The target is an antitoxin of the prevent-host-death family, from a type II toxin-antitoxin system in Bacillaceae. The site is mostly a long helical surface, where oily side chains lie among charged ones.

Target sequence: MDKPAFTIDQIIKASDLVRKFSEIRKKAKDTPYFITDNGNVETVLLSYDKYEELYQTFLMFKEMEKRMEELEQQITDYRMERSEKNPDELIDWRSIRRTANKD

The starting design is a 71-residue minibinder: SSSFSFDASSQEEFVEQAADYVIRMARENGLEEEAEVLESAADDADDDEELLEVLRYAKEVPEQILRRILS

Its first and third helices lie along the target from K50 to R79, and its tail reaches toward the target's N-terminal region. Every structure and outcome here is computed, with no assay behind it. Each step puts several swaps into the working design, the best binder so far, and is judged against it.

Once N29I/K59D/L70E is in the sequence, predicted affinity is lower. No reliable pose emerges, so only the old contacts offer clues. K59D turns a salt bridge with target E65 into likely repulsion, and L70E puts a charge where leucine touched target P4. The starting design stays.

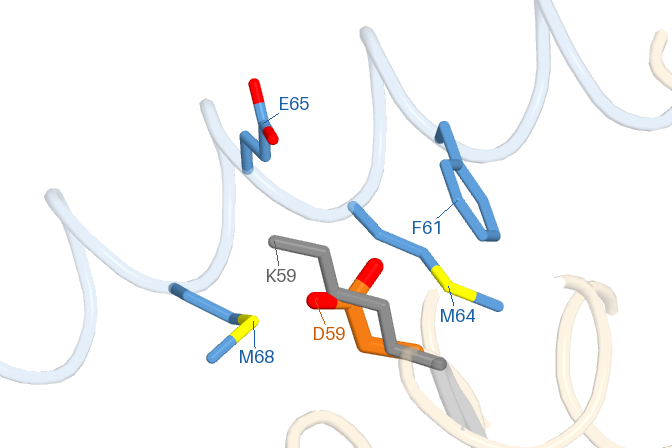
K59D overlaid on the earlier pose, with the old side chain gray, the new one orange and target F61, M64, E65 and M68 blue. Here and below, any dashes link polar atoms that lie close in one sampled model; some don't hold up in repeat predictions, and the text doesn't count them.

It would seem that S1F/F14H/E49K leaves predicted affinity lower, and the binder's placement is again uncertain. Binder F14 had rested against target E63, M64 and R67, and histidine is smaller and more polar. E49K also puts a positive charge where an acid paired with target R79. Either could hurt.

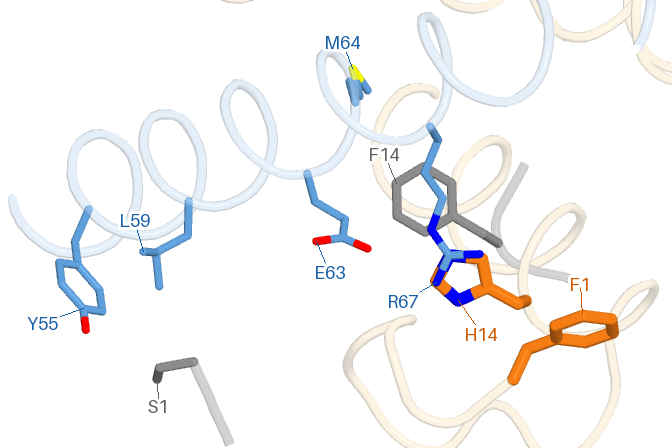
F14H and S1F overlaid on the earlier pose, with target Y55, L59, E63, M64 and R67.

Following F6L/S10A/L70W, the complex shows impaired binding in the model, with no trustworthy pose. F6L shrinks a side chain that touched target M60, while L70W may crowd the space by target P4. Binder S10 had no steady contact to lose.

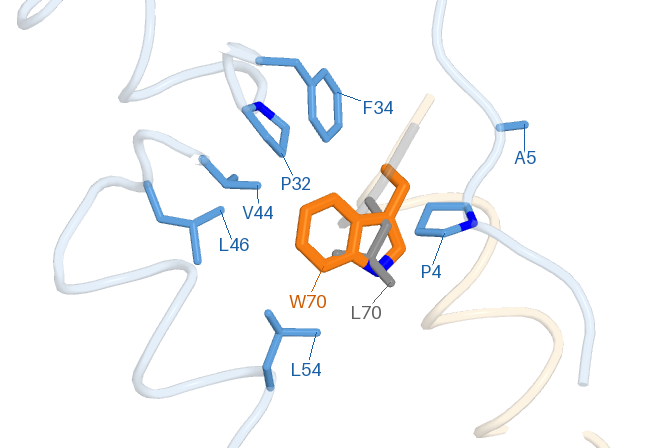
L70W among target P4, A5, P32, F34 and L54.

With E28R/L66M/S71Q in place, affinity is expected to be higher. Binder E28 sat near the like charge of target E53, and arginine makes a salt bridge there instead. Flexible M66 extends leucine's contact with target T57 to L54 and F58. Binder Q71 keeps a backbone hydrogen bond to target T31, though not the one to Q10. Charge matching and fuller packing are both plausible reasons, and this becomes the working design.

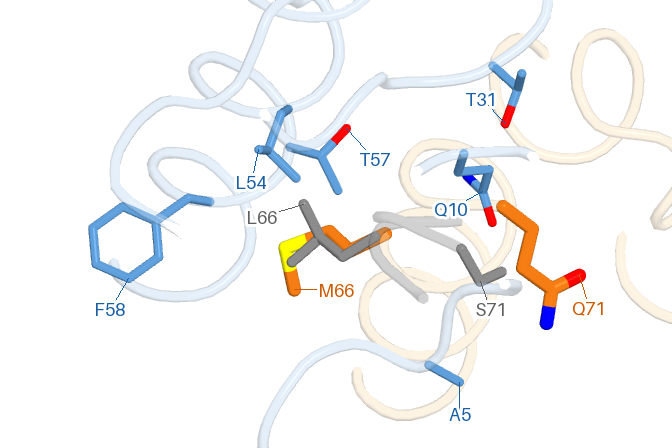
S71Q and L66M with target A5, Q10, T31, L54, T57 and F58.

Q11N/V22I/A58G appears to raise predicted affinity. Binder Q11 hydrogen-bonded to target R67 and touched L71, whereas the shorter asparagine bonds to Q74. Isoleucine at 22 settles against target M60, which valine only grazed, perhaps filling a small gap. Position 58 just brushes target M64 before and after. All three swaps carry forward.

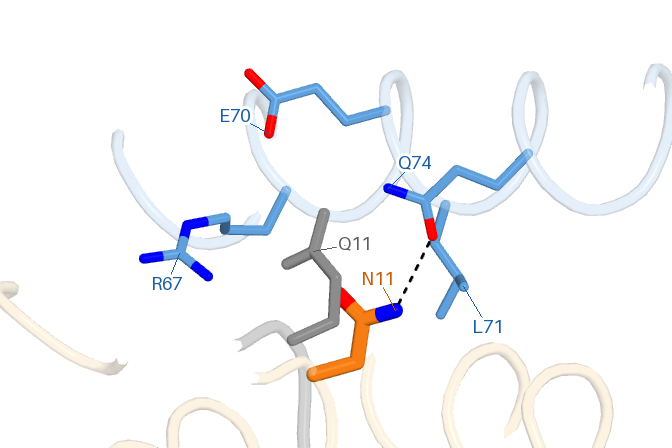
Q11N beside target R67, E70, L71 and Q74.

After A18K/E49M/L52E, the complex shows greatly impaired binding in the model, which cannot place the binder reliably. Binder A18 faced target M60, and L52 nestled among target M68, L71, E72 and I75. Burying charges against such oily surfaces is probably costly, and E49M also gives up the salt bridge to target R79.

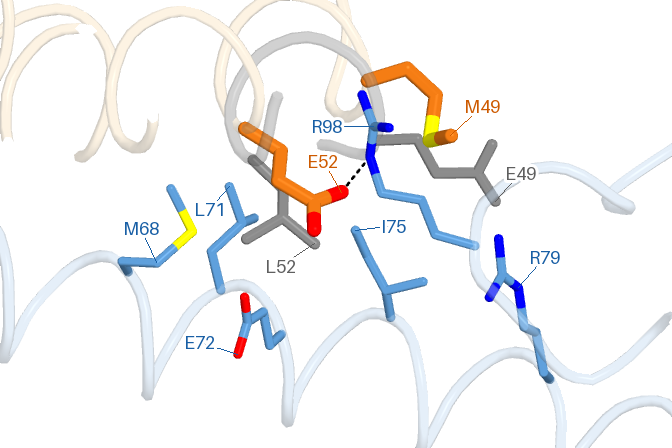
L52E and E49M with target M68, L71, E72, I75 and R79.

Once F6Y/E50D/K59N is in, predicted affinity is higher, and the variant becomes the working design. Binder N59 keeps lysine's contact with target F61 and trades E65 and M68 for M64, which binder I22 now also reaches. Tyrosine at 6 loses phenylalanine's contacts with target M60 and E63, and position 50 stays off the interface. These mixed changes do not clearly explain the gain.

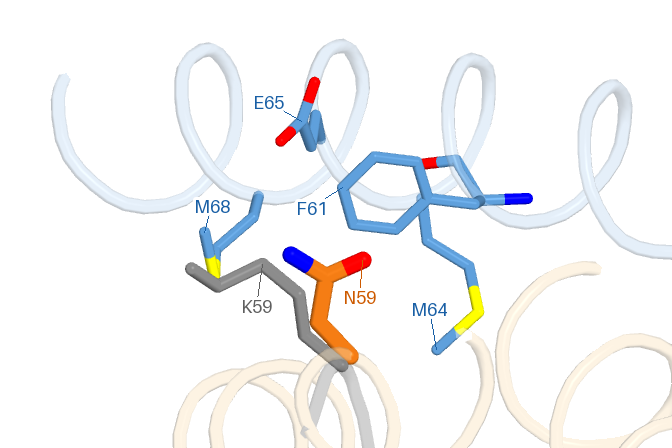
K59N beside target F61, M64, E65 and M68.

It would seem that F4S/A18M/I69Q leaves predicted affinity far lower. Binder M18 still meets target M60 and M64, but I22 loses M60, and Y21 loses its packing against target Q56 and T57. The extra bulk may wedge the helices apart. Glutamine at 69 gains a hydrogen bond to target T57 but drops isoleucine's contact with K50.

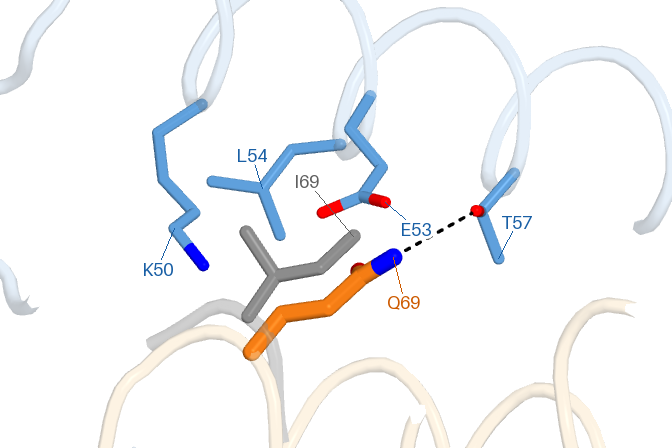
I69Q with target K50, E53, L54 and T57.

Following Y21E/R56N/L70Y, modelled binding is severely impaired and no dependable pose remains. Y21E removes a ring that lay across target Q56, T57 and M60 and hydrogen-bonded to T57. R56N removes the charge paired with target E72, and L70Y adds bulk beside target L54. Their separate costs are unknown.

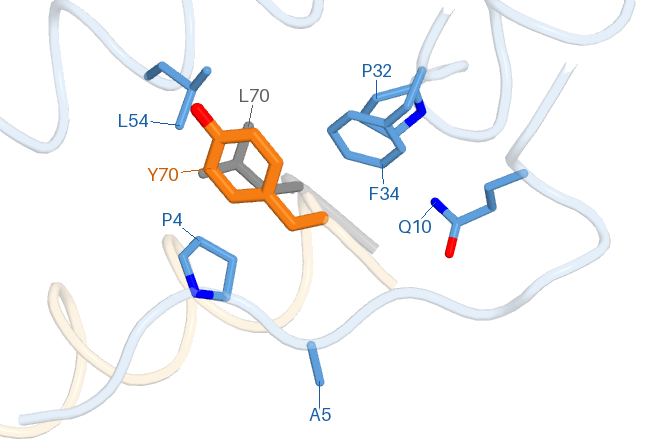
L70Y among target P4, A5, Q10, P32, F34 and L54.

With F4N/F14L/E49R in the sequence, affinity is expected to be much lower. Leucine at 14 reaches only target R67, losing E63 and M64, which suggests the broad ring matters. Arginine at 49 leaves target I75 and the similarly charged R79 for W93. Binder Y21 also loses its hydrogen bonds to target T57.

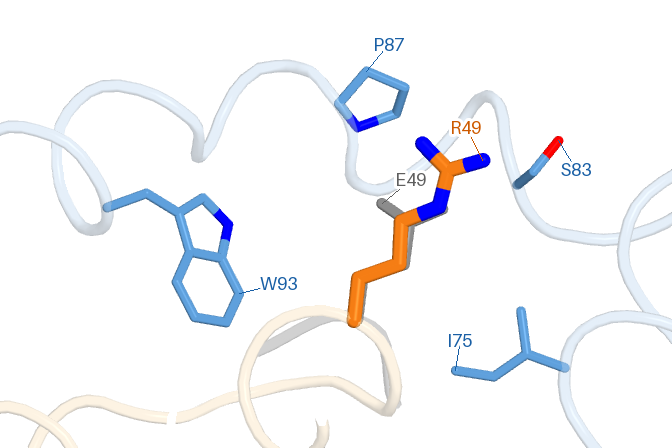
E49R with target I75, S83, P87 and W93, the old binder overlaid on the new pose.

F14H/A18R/R28N seems to leave predicted affinity far lower. Binder R18 gains a salt bridge to target E63, but the pose shifts and Y21 lets go of target T57. Histidine at 14 keeps only target R67, and N28 cannot replace the bridge to target E53. A new ion pair apparently does not pay for the disturbed fit.

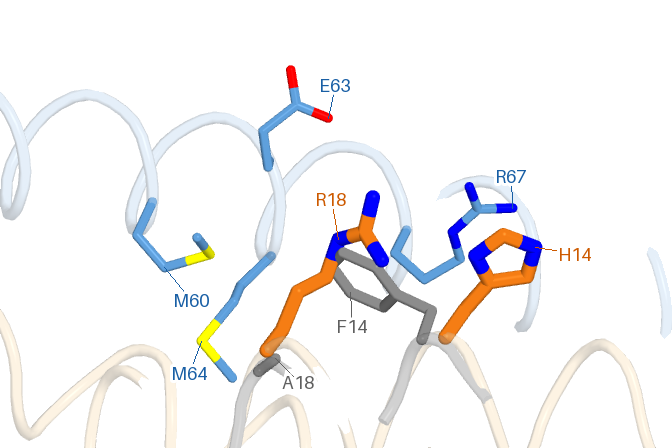
A18R and F14H with target M60, E63, M64 and R67, the old binder overlaid on the new pose.

After D48K/R56L/N59R, the complex shows weaker predicted binding. Binder R59 leaves target F61 and M64 to take over the salt bridge with E72, while L56 merely touches target M68 and E72. Position 48 loses target L71 and I75. The pose shifts, pulling binder L52 off target M68 and E72, so lost packing may be the cause.

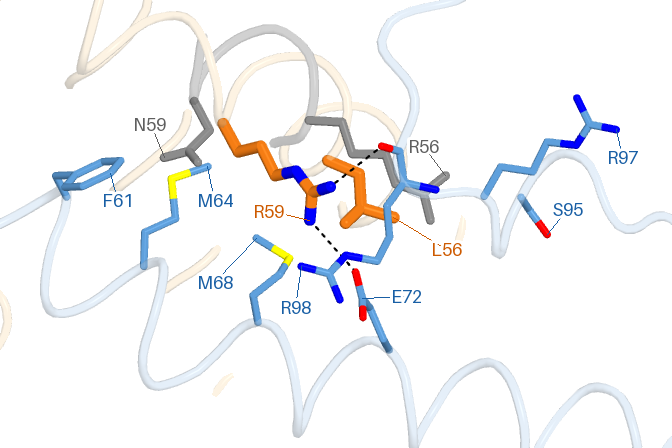
N59R and R56L with target F61, M64, M68 and E72.

Once F14L/Y21N/L51V is in, predicted affinity is far lower. Binder L14 again holds only target R67, and N21 keeps M60 but loses Q56 and T57. Valine at 51 makes firmer contact with target L71, yet the binder shifts and its third helix loses other contacts. Removing both rings probably leaves too little surface to seat it.

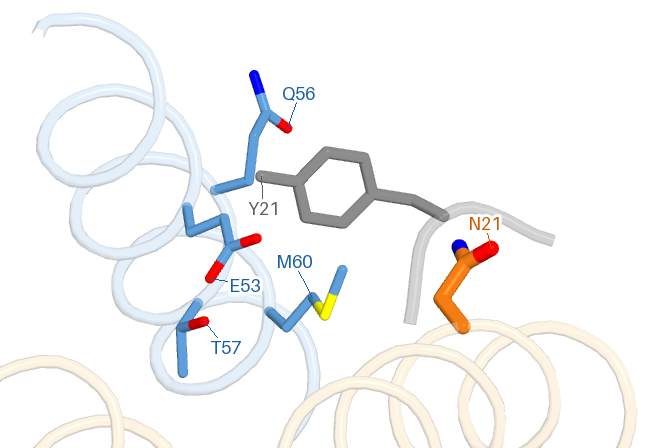
Y21N beside target E53, Q56, T57 and M60.

It would seem that F4S/N11H/M66K leaves predicted affinity lower. Histidine at 11 keeps the hydrogen bond to target Q74, adds one to R67 and touches L71. Lysine at 66, however, retains only target L54, losing T57 and F58. A charge on that hydrophobic patch may outweigh the new contacts.

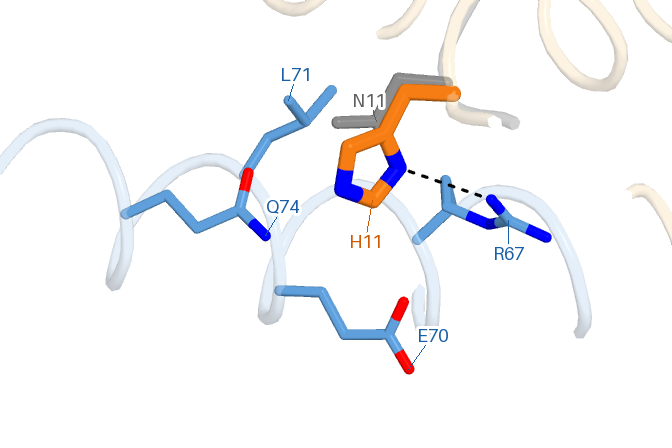
N11H with target R67, E70, L71 and Q74.

Following F4E/D7E/L51G, modelled binding is essentially unchanged, and the working design stays. Binder position 4 has no steady contact either way, E7 only skims target R67, and position 51 remains at the fringe of target L71. These peripheral positions seem tolerant.

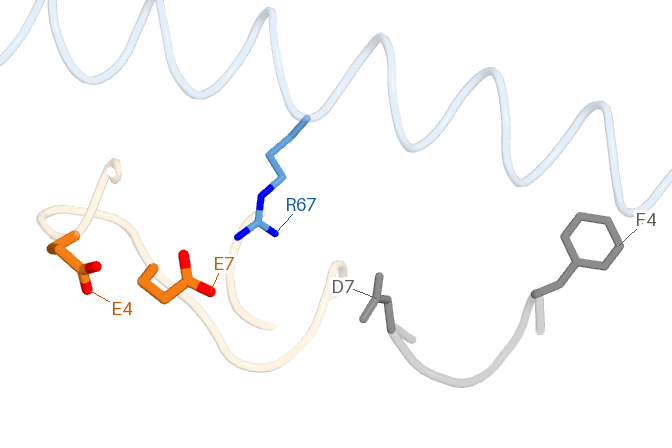
F4E and D7E with target R67, the old binder overlaid on the new pose.

With F14L/A18G/L52Y in place, affinity is expected to fall sharply. Binder L14 is once more reduced to target R67, and G18 loses target M64 and hardly reaches M60. Glycine may also loosen the helix. Tyrosine at 52 keeps leucine's partners, but nearby R56 loses its bridge to target E72, possibly through crowding.

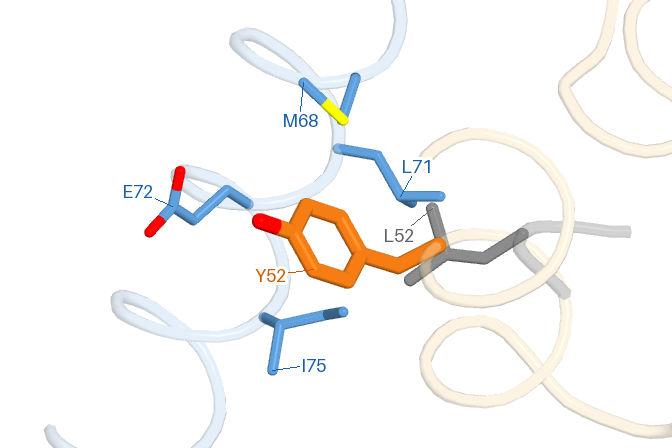
L52Y among target M68, L71, E72 and I75.

S3P/Y6F/P62A appears to leave predicted affinity higher. Binder positions 3 and 6 make no steady contact before or after. Alanine at 62 touches target F61 as proline did, and binder E63 and M66 now join it. Removing a proline may let the third helix lie more evenly against that ring. This becomes the working design.

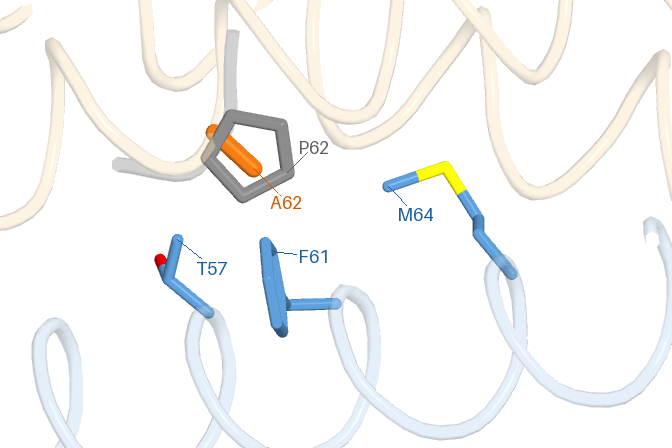
P62A beside target T57, F61 and M64.

After Y21F/E39R/N59K, the complex shows about the same predicted binding. Phenylalanine at 21 keeps target Q56, T57 and M60 without tyrosine's hydrogen bonds, suggesting the ring matters more than its hydroxyl. Binder K59 regains the bridge to target E65 but gives up M64 and M68, and position 39 stays clear of the target. None of these swaps is kept.

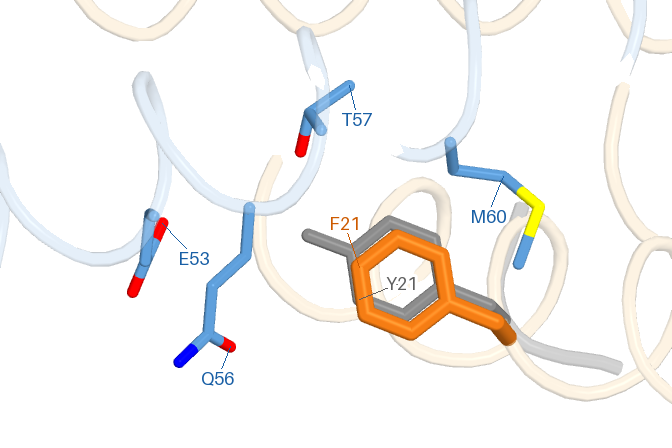
Y21F with target E53, Q56, T57 and M60.

The best design overall carries S3P/Q11N/V22I/E28R/E50D/A58G/K59N/P62A/L66M/S71Q. Its modelled interface is confident, and it is predicted to bind far better than the start.

Final sequence: SSPFSFDASSNEEFVEQAADYIIRMARRNGLEEEAEVLESAADDADDDEDLLEVLRYGNEVAEQIMRRILQ

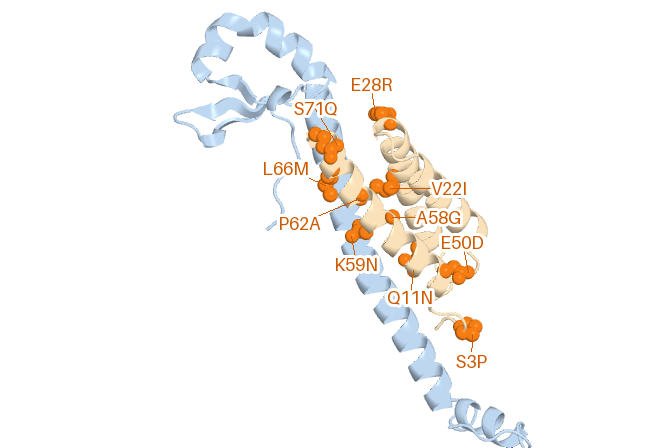
The final complex, with the target pale blue, the binder pale orange and side chains that differ from the start as orange spheres.

Because swaps always came in groups, what this target wants is inferred from patterns. The predictions favor close hydrophobic cover of its long helix. On the binder's first helix, that means phenylalanine at 14 against target M64, a small alanine at 18 and isoleucine at 22 against target M60 and M64, and tyrosine or phenylalanine at 21 by target T57. On the third, it means leucine at 52 among target M68, L71 and I75, alanine at 62 and methionine at 66 around target F61, and isoleucine at 69 and leucine at 70 on target L54.

Around that core, the predictions favor matched charges: binder R28 with target E53, E49 with target R79, and R56 with target E72. Asparagine suits binder position 11, near target R67 and Q74, and either asparagine or lysine serves at 59. They disfavor losing the rings at 14 and 21, making 18 larger or smaller, adding bulk at 52 or 70, and putting charges at 52, 66 or 70. A new salt bridge or hydrogen bond is not expected to make up for lost packing.